# Replacements in a minibinder against RimM

The target was ribosome maturation factor RimM from Balneolales, possibly a single domain of it. The modelled site included a nonpolar surface formed by strands and a neighbouring C-terminal helix, bordered by polar and charged residues.

Target sequence: MIKKTPPGLSELGKVVKAQGTRGGLLIEVFNPASVNELPELVYIRYPDKQWVPYRLSDVREHKSRSRNLFFVILEGISSRTEAESLRDLTLMTDQPVSAIEDEESSVAGYNVLRSDGSHIGVVSDILETPAYDILVIQAGEKQVLIPWVDQYVTDCDHTEEQVMTKNTLDLESLA

Starting binder, 81 residues: MSISKKYKIGNMTIPVLKIPDYTLYIVKIKDKDYQVFIVITLDPDGELEAYLYDDDDKLSKKEKKKFADIAEEVVKEVINQ

The two are predicted to dock like this:
């Protein structure tokens, strides 16, 4: 069978099975950019139909040793029978397929300065969480984690490759 | 701005930095030749969850599980205070 991806859509993953009685689904996510943050809208192609959009709600990660599995609810799918009909169907997204490349072009390597202009260190990595991005700063032999929030980060200058911070002393002293 | 509190997990005393204007906690744990940062904050369901950072992925699967178990206990202590 020849499968053509519609313009502007990328493969997200697949439906593994129905889960529960309210139309819940166990899905597997293949796209590494989507593992940390699922798109708000997914598309499912039925075998003899066009792509049908669904809004995701109630997302929970399901632990697995080898697969990126999530429990999700699709708005409009409210029964186990409806959910089971989606088994093995492909999920698509209109999000870019390669957020890894975007992450590599971020603030890595930027100098990190305190409010008085003194140097803390250099951004070596970003720890992404669902609620906040956390700057990982290499400061000599130590690492400092600075949440990217207004309490701590006052400016990010991409021209000078600098991140300006404030209120960081307790973060720097964490033992 | 931030508040440091120590939690006893088994035979360890673990300092936790609480950032009260945000639902956000930062924890550093040292074991042998390794150190691990743990960030505790809200997951999409609104429950506290732990996110481990180990530089350059130096930890084995056993070590990751050990630190994940410690992180789970820290989350429980943070919730119960």
């Amino acid at each position: 069978m020849i499968k053509k991806t519609p313009p502007g859509l990328s493969e997200l993953g697949k439906v593994v099975k129905a889960q529960g009685t309210r139309g819940g689904l166990l899905i597997e996510v293949f796209n590494p950019a989507s593992v940390n943050e699922l798109p708000e809208l997914v598309y499912i192609r039925y075998p003899d139909k066009q792509w049908v959009p669904y809004r995701l709600s109630d997302v929970r990660e399901h632990k697995s040793r080898s697969r990126n599995l999530f429990f999700v609810i699709l708005e409009g799918i409210s029964s186990r029978t409806e959910a089971e009909s989606l088994r093995d169907l492909t999920l698509m997204t209109d999000q870019p397929v390669s957020a890894i490349e975007d992450e590599e072009s971020s603030v890595a390597g930027y100098n990190v300065l305190r409010s008085d202009g003194s140097h803390i260190g250099v951004v070596s990595d970003i720890l992404e969480t669902p609620a906040y991005d956390i700057l990982v700063i290499q400061a000599g032999e130590k690492q400092v984690l600075i949440p990217w929030v207004d309490q701590y980060v006052t400016d990010c200058d991409h021209t000078e490759e600098q991140v300006m911070t404030k209120n960081t002393l307790d973060l720097e002293s964490l033992a | 701005m931030s508040i440091s509190k120590k939690y006893k997990i088994g035979n360890m005393t673990i300092p936790v930095l609480k950032i009260p204007d945000y639902t956000l906690y930062i924890v550093k744990i040292k074991d042998k030749d390794y150190q691990v940062f743990i960030v505790i904050t809200l997951d999409p369901d609104g429950e506290l969850e732990a996110y481990l950072y180990d530089d350059d992925d130096k930890l084995s699967k056993k070590e990751k599980k050990k630190f994940a178990d410690i992180a789970e206990e820290v989350v429980k202590e943070v919730i119960n205070q």

All structures and binding effects described here were computed by a predictive model, and none was measured in the laboratory. Each trial altered the baseline, meaning the best design up to that point, and was compared with it. Residues belong to the binder unless labelled as the target's.

## F37L

With F37L, predicted binding was much weaker. F37, on strand 4, had rested against target Q143 and L145, whereas the variant could not be placed reliably on the target. Leucine is also hydrophobic, so the size or flat shape of the ring probably mattered.

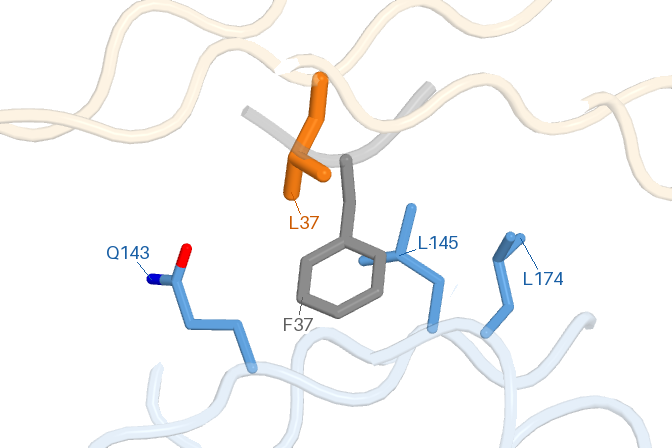
F37L beside target Q143, L145 and L174, with the old side chain in gray, the new one in orange and target residues in blue. Throughout, dashed lines are the polar contacts of just the one model drawn; the text goes by what most predictions agree on, which may be fewer bonds.

## P15L/I19Y/I26Y/K28Y

P15L/I19Y/I26Y/K28Y was predicted to weaken binding greatly. On strand 2, P15 had grazed target L174 and I19 had met target Y152. On strand 3, I26 had contacted target L145, P147 and L174, and K28 target L174 and A175. No dependable complex emerged. Three new aromatic rings may have crowded the interface, though no replacement could be singled out.

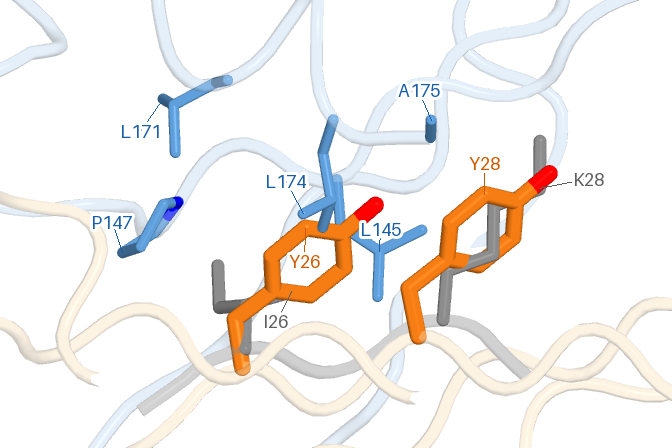
I26Y and K28Y, overlaid on the earlier design's pose, near target L145, P147, L171, L174 and A175.

## I26N

The modelled interface deteriorated sharply with I26N. Isoleucine had sat among nonpolar target L145, P147 and L174, and without it the binder's position became uncertain. Asparagine's amide would probably lose water there with few hydrogen bonds in return.

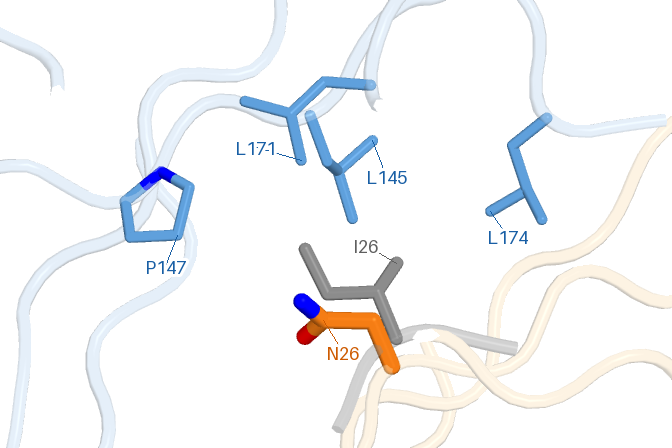
I26N, superimposed on the earlier design's pose, with target L145, P147, L171 and L174.

## I26K

I26K also made predicted binding much weaker. Again, no reliable arrangement replaced the isoleucine's contacts. Lysine has a long hydrocarbon stem but a charged tip, so both single replacements suggested that this patch tolerates polar groups poorly.

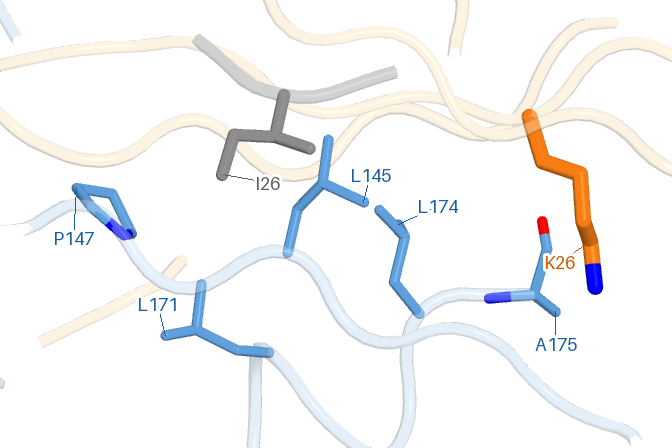
I26K, overlaid on the earlier design's pose, with target L145, P147, L171, L174 and A175.

## P15R

P15R was predicted to strengthen binding and entered the baseline. Where proline had only brushed target L174, arginine lay against it and hydrogen-bonded to the backbone of target S173. K28 gained a hydrogen bond to the backbone of target L174, and F37 also reached that residue. Contacts of M1 with target Q151, K28 with target A175 and F37 with target Q143 were lost. A better hold on the target's helix end plausibly outweighed those losses, and removing proline may also have suited the strand.

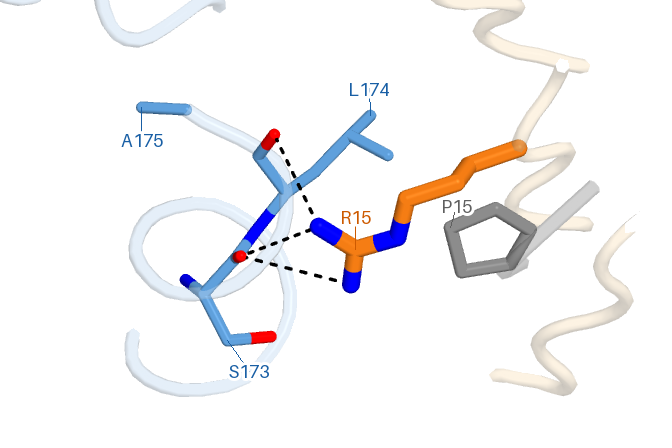
P15R beside target S173, L174 and A175.

## S2T/D21E/L24Y/Y53N

Predicted binding was far weaker with S2T/D21E/L24Y/Y53N. S2 had touched target D170, and D21 had skimmed target Q151. L24, on strand 3, had nestled against target Y132, I134 and P147, while loop residue Y53 had hydrogen-bonded to target D125 and covered target V136. The variant had no trustworthy placement. Crowding at position 24 or loss of the ring at 53 could have contributed.

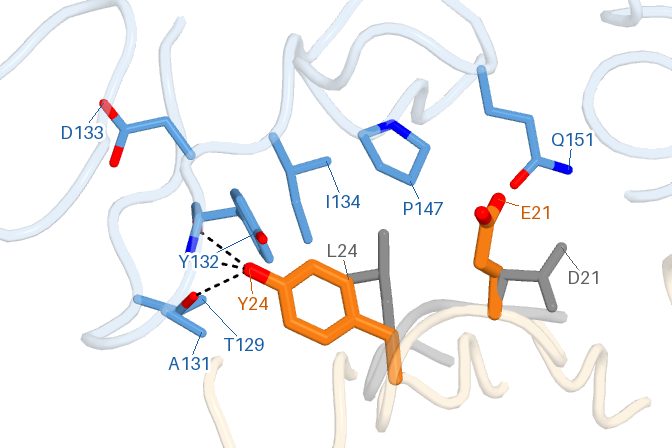
L24Y and D21E with nearby target residues, including Y132, I134, P147 and Q151.

## T23N

The modelled interface improved with T23N, which was carried forward. This loop threonine had made only glancing contact with target Y132, and asparagine made no persistent contact, although I19 now reached target P147. The local contacts did not explain the gain; asparagine may have favored a useful loop shape.

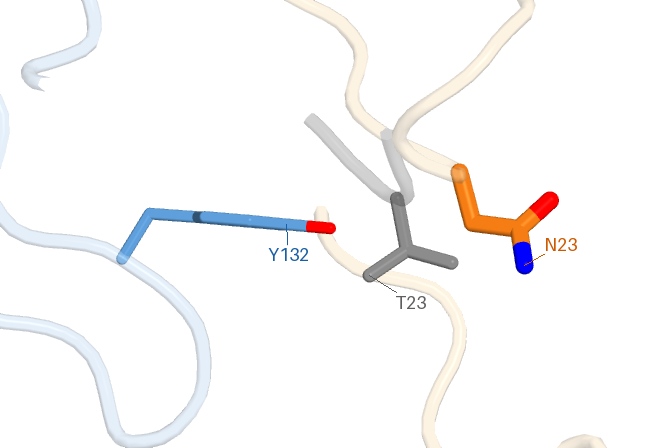
T23N near target Y132.

## V39L/D43V/D45K/Y51H

V39L/D43V/D45K/Y51H left predicted binding much weaker. L39 kept valine's contacts with target L127 and I134, while H51 retained target T129 and P130 but lost target L127. D43 had formed a salt bridge with target K17, and D45 had paired with target R80 and hydrogen-bonded to the backbone of target G20. Neither successor engaged the target steadily. Removing acids beside basic target residues was a likely cost, though it was not tested separately.

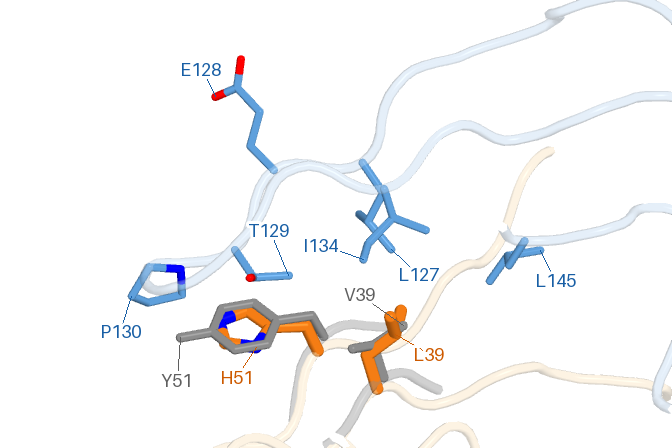
Y51H and V39L among target residues including L127, T129, P130 and I134.

## L59N

Predicted binding was essentially unchanged by L59N, and the baseline stayed. Neither side chain at this loop position had a lasting target contact. A new salt bridge between E49 and target K17 brought no evident benefit.

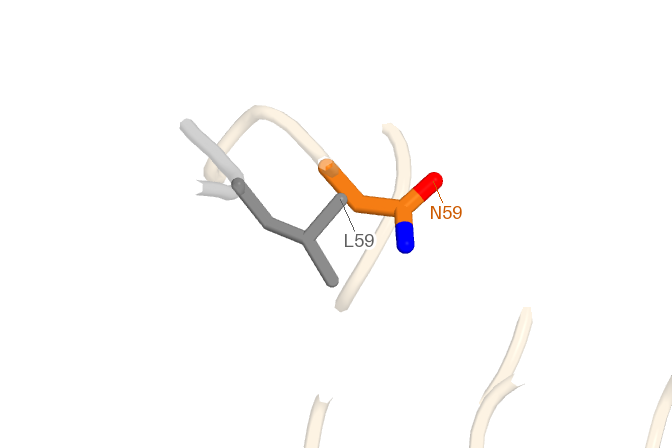
L59N, with no target residue close enough to draw.

## L17I/L24Q/F37V/L52F

The modelled interface deteriorated severely with L17I/L24Q/F37V/L52F. L17 had lain against target D170, L171 and L174, L24 against target P147, and F37 against target L145 and L174; L52 had scarcely reached target L127. The variant could not be docked with confidence. Reshaping these strand positions together probably disrupted the nonpolar face.

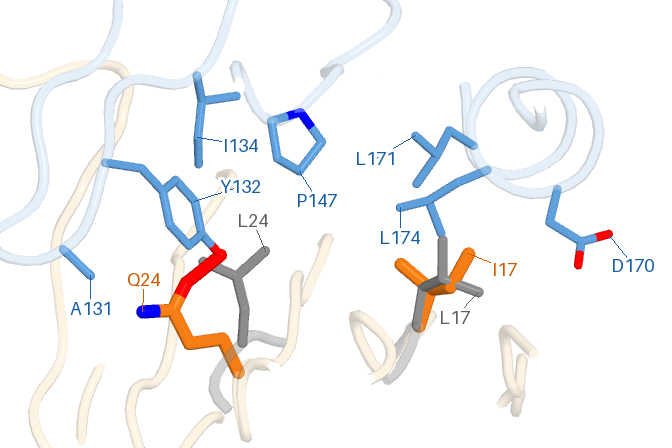
L17I and L24Q with target residues including Y132, P147, D170, L171 and L174.

## R15Q/Y22L/K28D/Y53D

R15Q/Y22L/K28D/Y53D was predicted to weaken binding. Q15 and D28 still touched target L174, but their predecessors' hydrogen bonds to the backbone of target S173, L174 and A175 disappeared. L22 gained target P147 while losing target Q151 and a backbone hydrogen bond to target Y132. D53 gave up target V136 and put a negative charge beside target D125. Lost hydrogen bonds and repulsion may both have contributed.

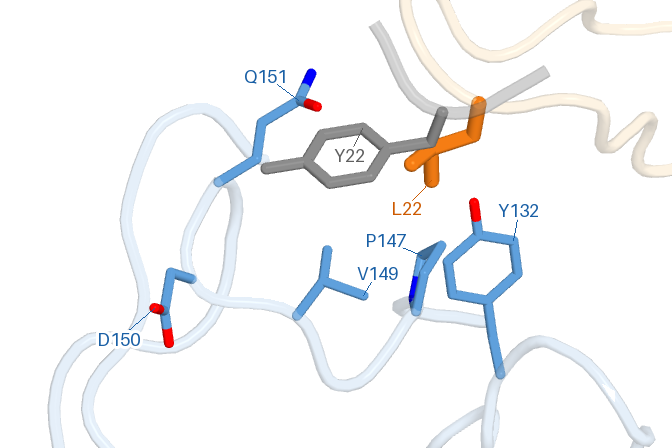
Y22L beside target Y132, P147, V149, D150 and Q151.

## E49D

E49D left predicted binding about the same and was not kept. On strand 5, glutamate had formed a salt bridge with target R87, whereas the shorter aspartate paired with target K17 and R80. This basic patch apparently offered partners for an acid of either length.

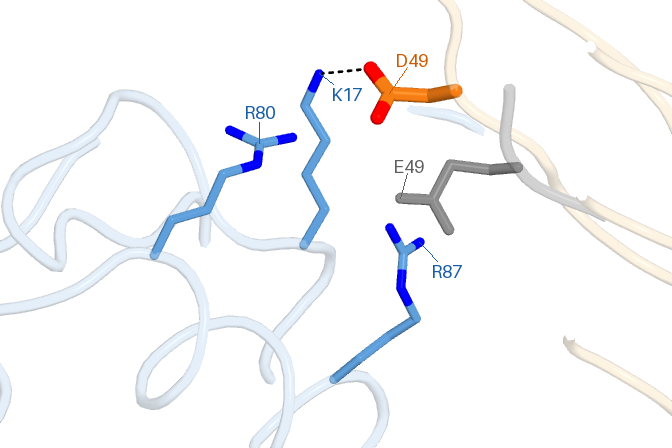
E49D with target K17, R80 and R87.

## S2N/F37R/E47D/Y51H

With S2N/F37R/E47D/Y51H, predicted binding was weaker. Position 2 switched its hydrogen bond from target D170 to target Y152, and D47 turned a marginal contact with target R80 into a salt bridge. R37 kept target L145 and hydrogen-bonded to the backbone of target Q143, but lost target L174. H51 lost target P130. The added polar contacts seemingly could not compensate for poorer nonpolar packing.

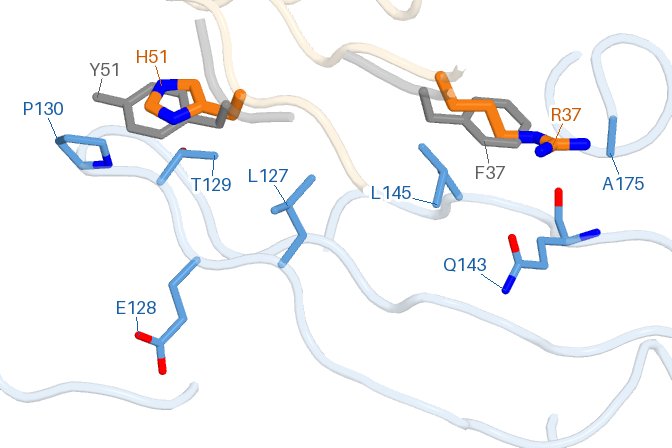
Y51H and F37R with target residues including L127, T129, P130, Q143 and L145.

## F37I

The modelled interface deteriorated with F37I. Phenylalanine had spanned target L145 and L174, whereas isoleucine reached only the former. Together with F37L, this suggested that a smaller aliphatic side chain could not fill the ring's place.

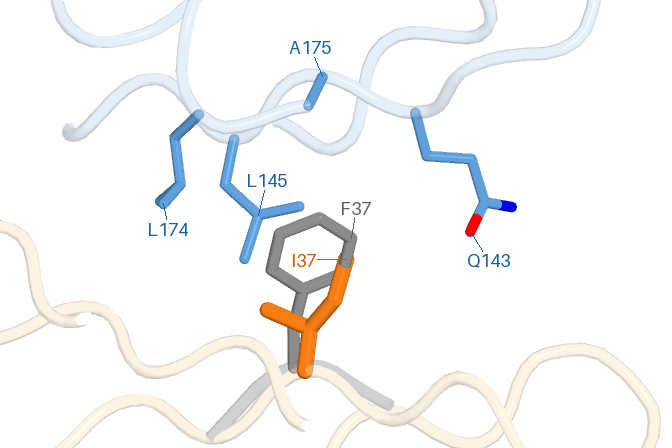
F37I beside target Q143, L145, L174 and A175.

## P44E/D55P/F67I/A68K

Predicted binding was stronger with P44E/D55P/F67I/A68K, and all four replacements joined the baseline. Loop residue E44 hydrogen-bonded to target Q19, which proline had merely brushed. Position 55 exchanged a faint contact with target Q143 for one with target D125, and nearby Y53 gained a hydrogen bond to that aspartate. Helix positions 67 and 68 had no sustained target contact before or after. The new hydrogen bonds, perhaps with a stiffer loop at P55, could explain the gain, but individual contributions remained unresolved.

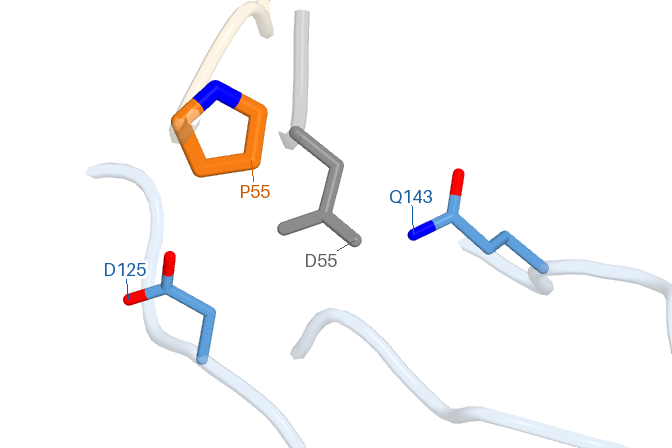
D55P near target D125 and Q143.

## K62E

K62E made no appreciable difference to predicted binding and was not retained. This helix position did not consistently touch the target with either charge, which probably explained its tolerance.

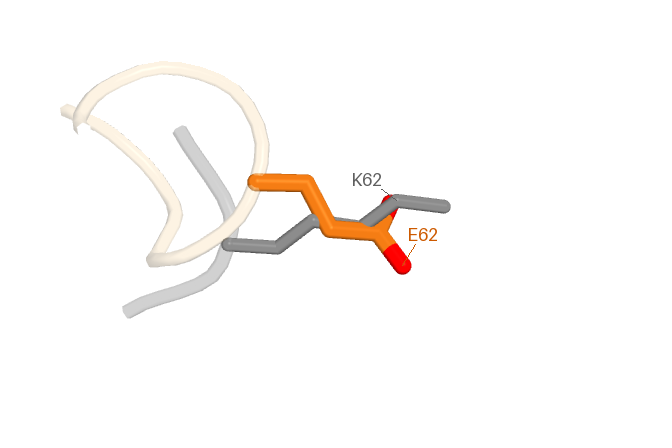
K62E, with no target residue near enough to show.

## L17K

L17K was predicted to weaken binding. Leucine on strand 2 had contacted target D170 and L171. Lysine kept only the aspartate contact, without forming a salt bridge, and E44 lost its hydrogen bond to target Q19. Nonpolar contact with the target's helix appeared more useful here than a positive charge.

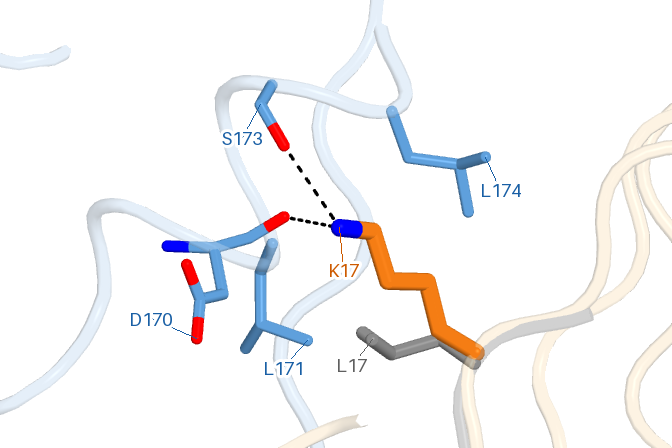
L17K beside target D170, L171, S173 and L174.

## L17H/I19Q/Y22L/E49L

Predicted binding became far weaker with L17H/I19Q/Y22L/E49L. H17 retained leucine's partners, Q19 hydrogen-bonded to target Y152 but left target P147, and L22 traded target V149 and Q151 for target P147. Replacing E49 removed salt bridges to target R80 and R87, along with a close approach to like-charged target E84. D43, E44 and D45 also lost polar links to target K17, Q19 and G20, respectively. The damage probably involved both nonpolar and charged regions.

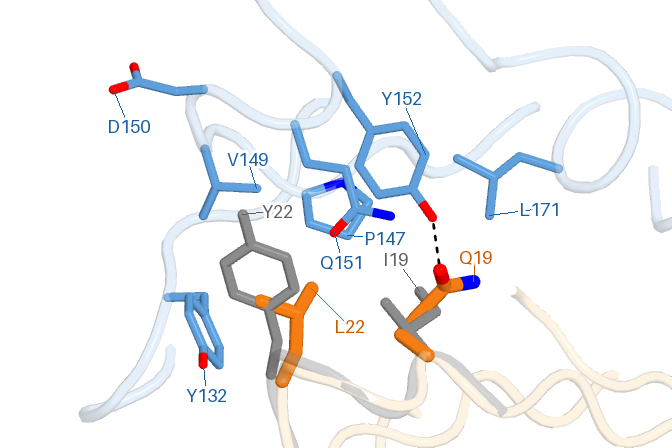
Y22L and I19Q with target residues including Y132, P147, V149, Q151 and Y152.

## The resulting design

The best design carried P15R/T23N/P44E/D55P/F67I/A68K. Its interface was modelled confidently, and its predicted binding was much stronger than that of the starting binder.

Final sequence: MSISKKYKIGNMTIRVLKIPDYNLYIVKIKDKDYQVFIVITLDEDGELEAYLYDPDDKLSKKEKKKIKDIAEEVVKEVINQ

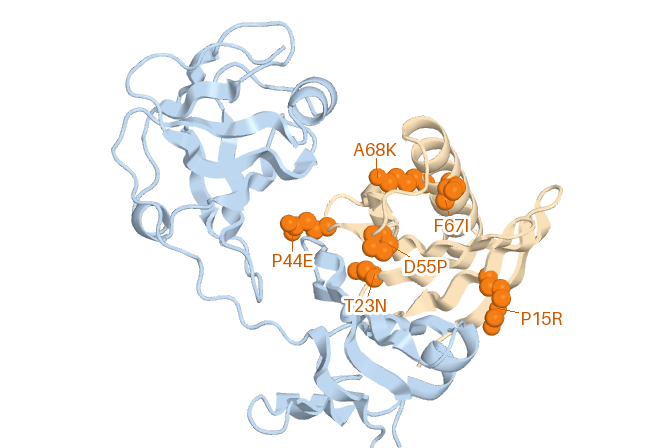
The whole final complex, with the target in pale blue, the binder in pale orange and side chains that differ from the start as orange spheres.

## What this target wants from a binder

The predictions favored a hydrophobic sheet face against target L145, P147, L171 and L174. Single replacements supported leucine at binder position 17, isoleucine at 26 and phenylalanine at 37. I19, Y22, L24, V39, Y51 and Y53 extended that surface, although they were changed only in combinations.

Around it, the predictions favored R15 and K28 hydrogen-bonding to the target's C-terminal backbone, and asparagine at loop position 23. In the best model, acids at 43, 45 and 49 faced the basic patch of target K17, R80 and R87, and E44 reached target Q19. Either acid served at 49.

The clearest things to avoid were polar or charged side chains at 26, lysine at 17 and smaller aliphatic residues at 37. Combined replacements also argued, less directly, against stripping acids from beside the basic patch or placing one next to target D125.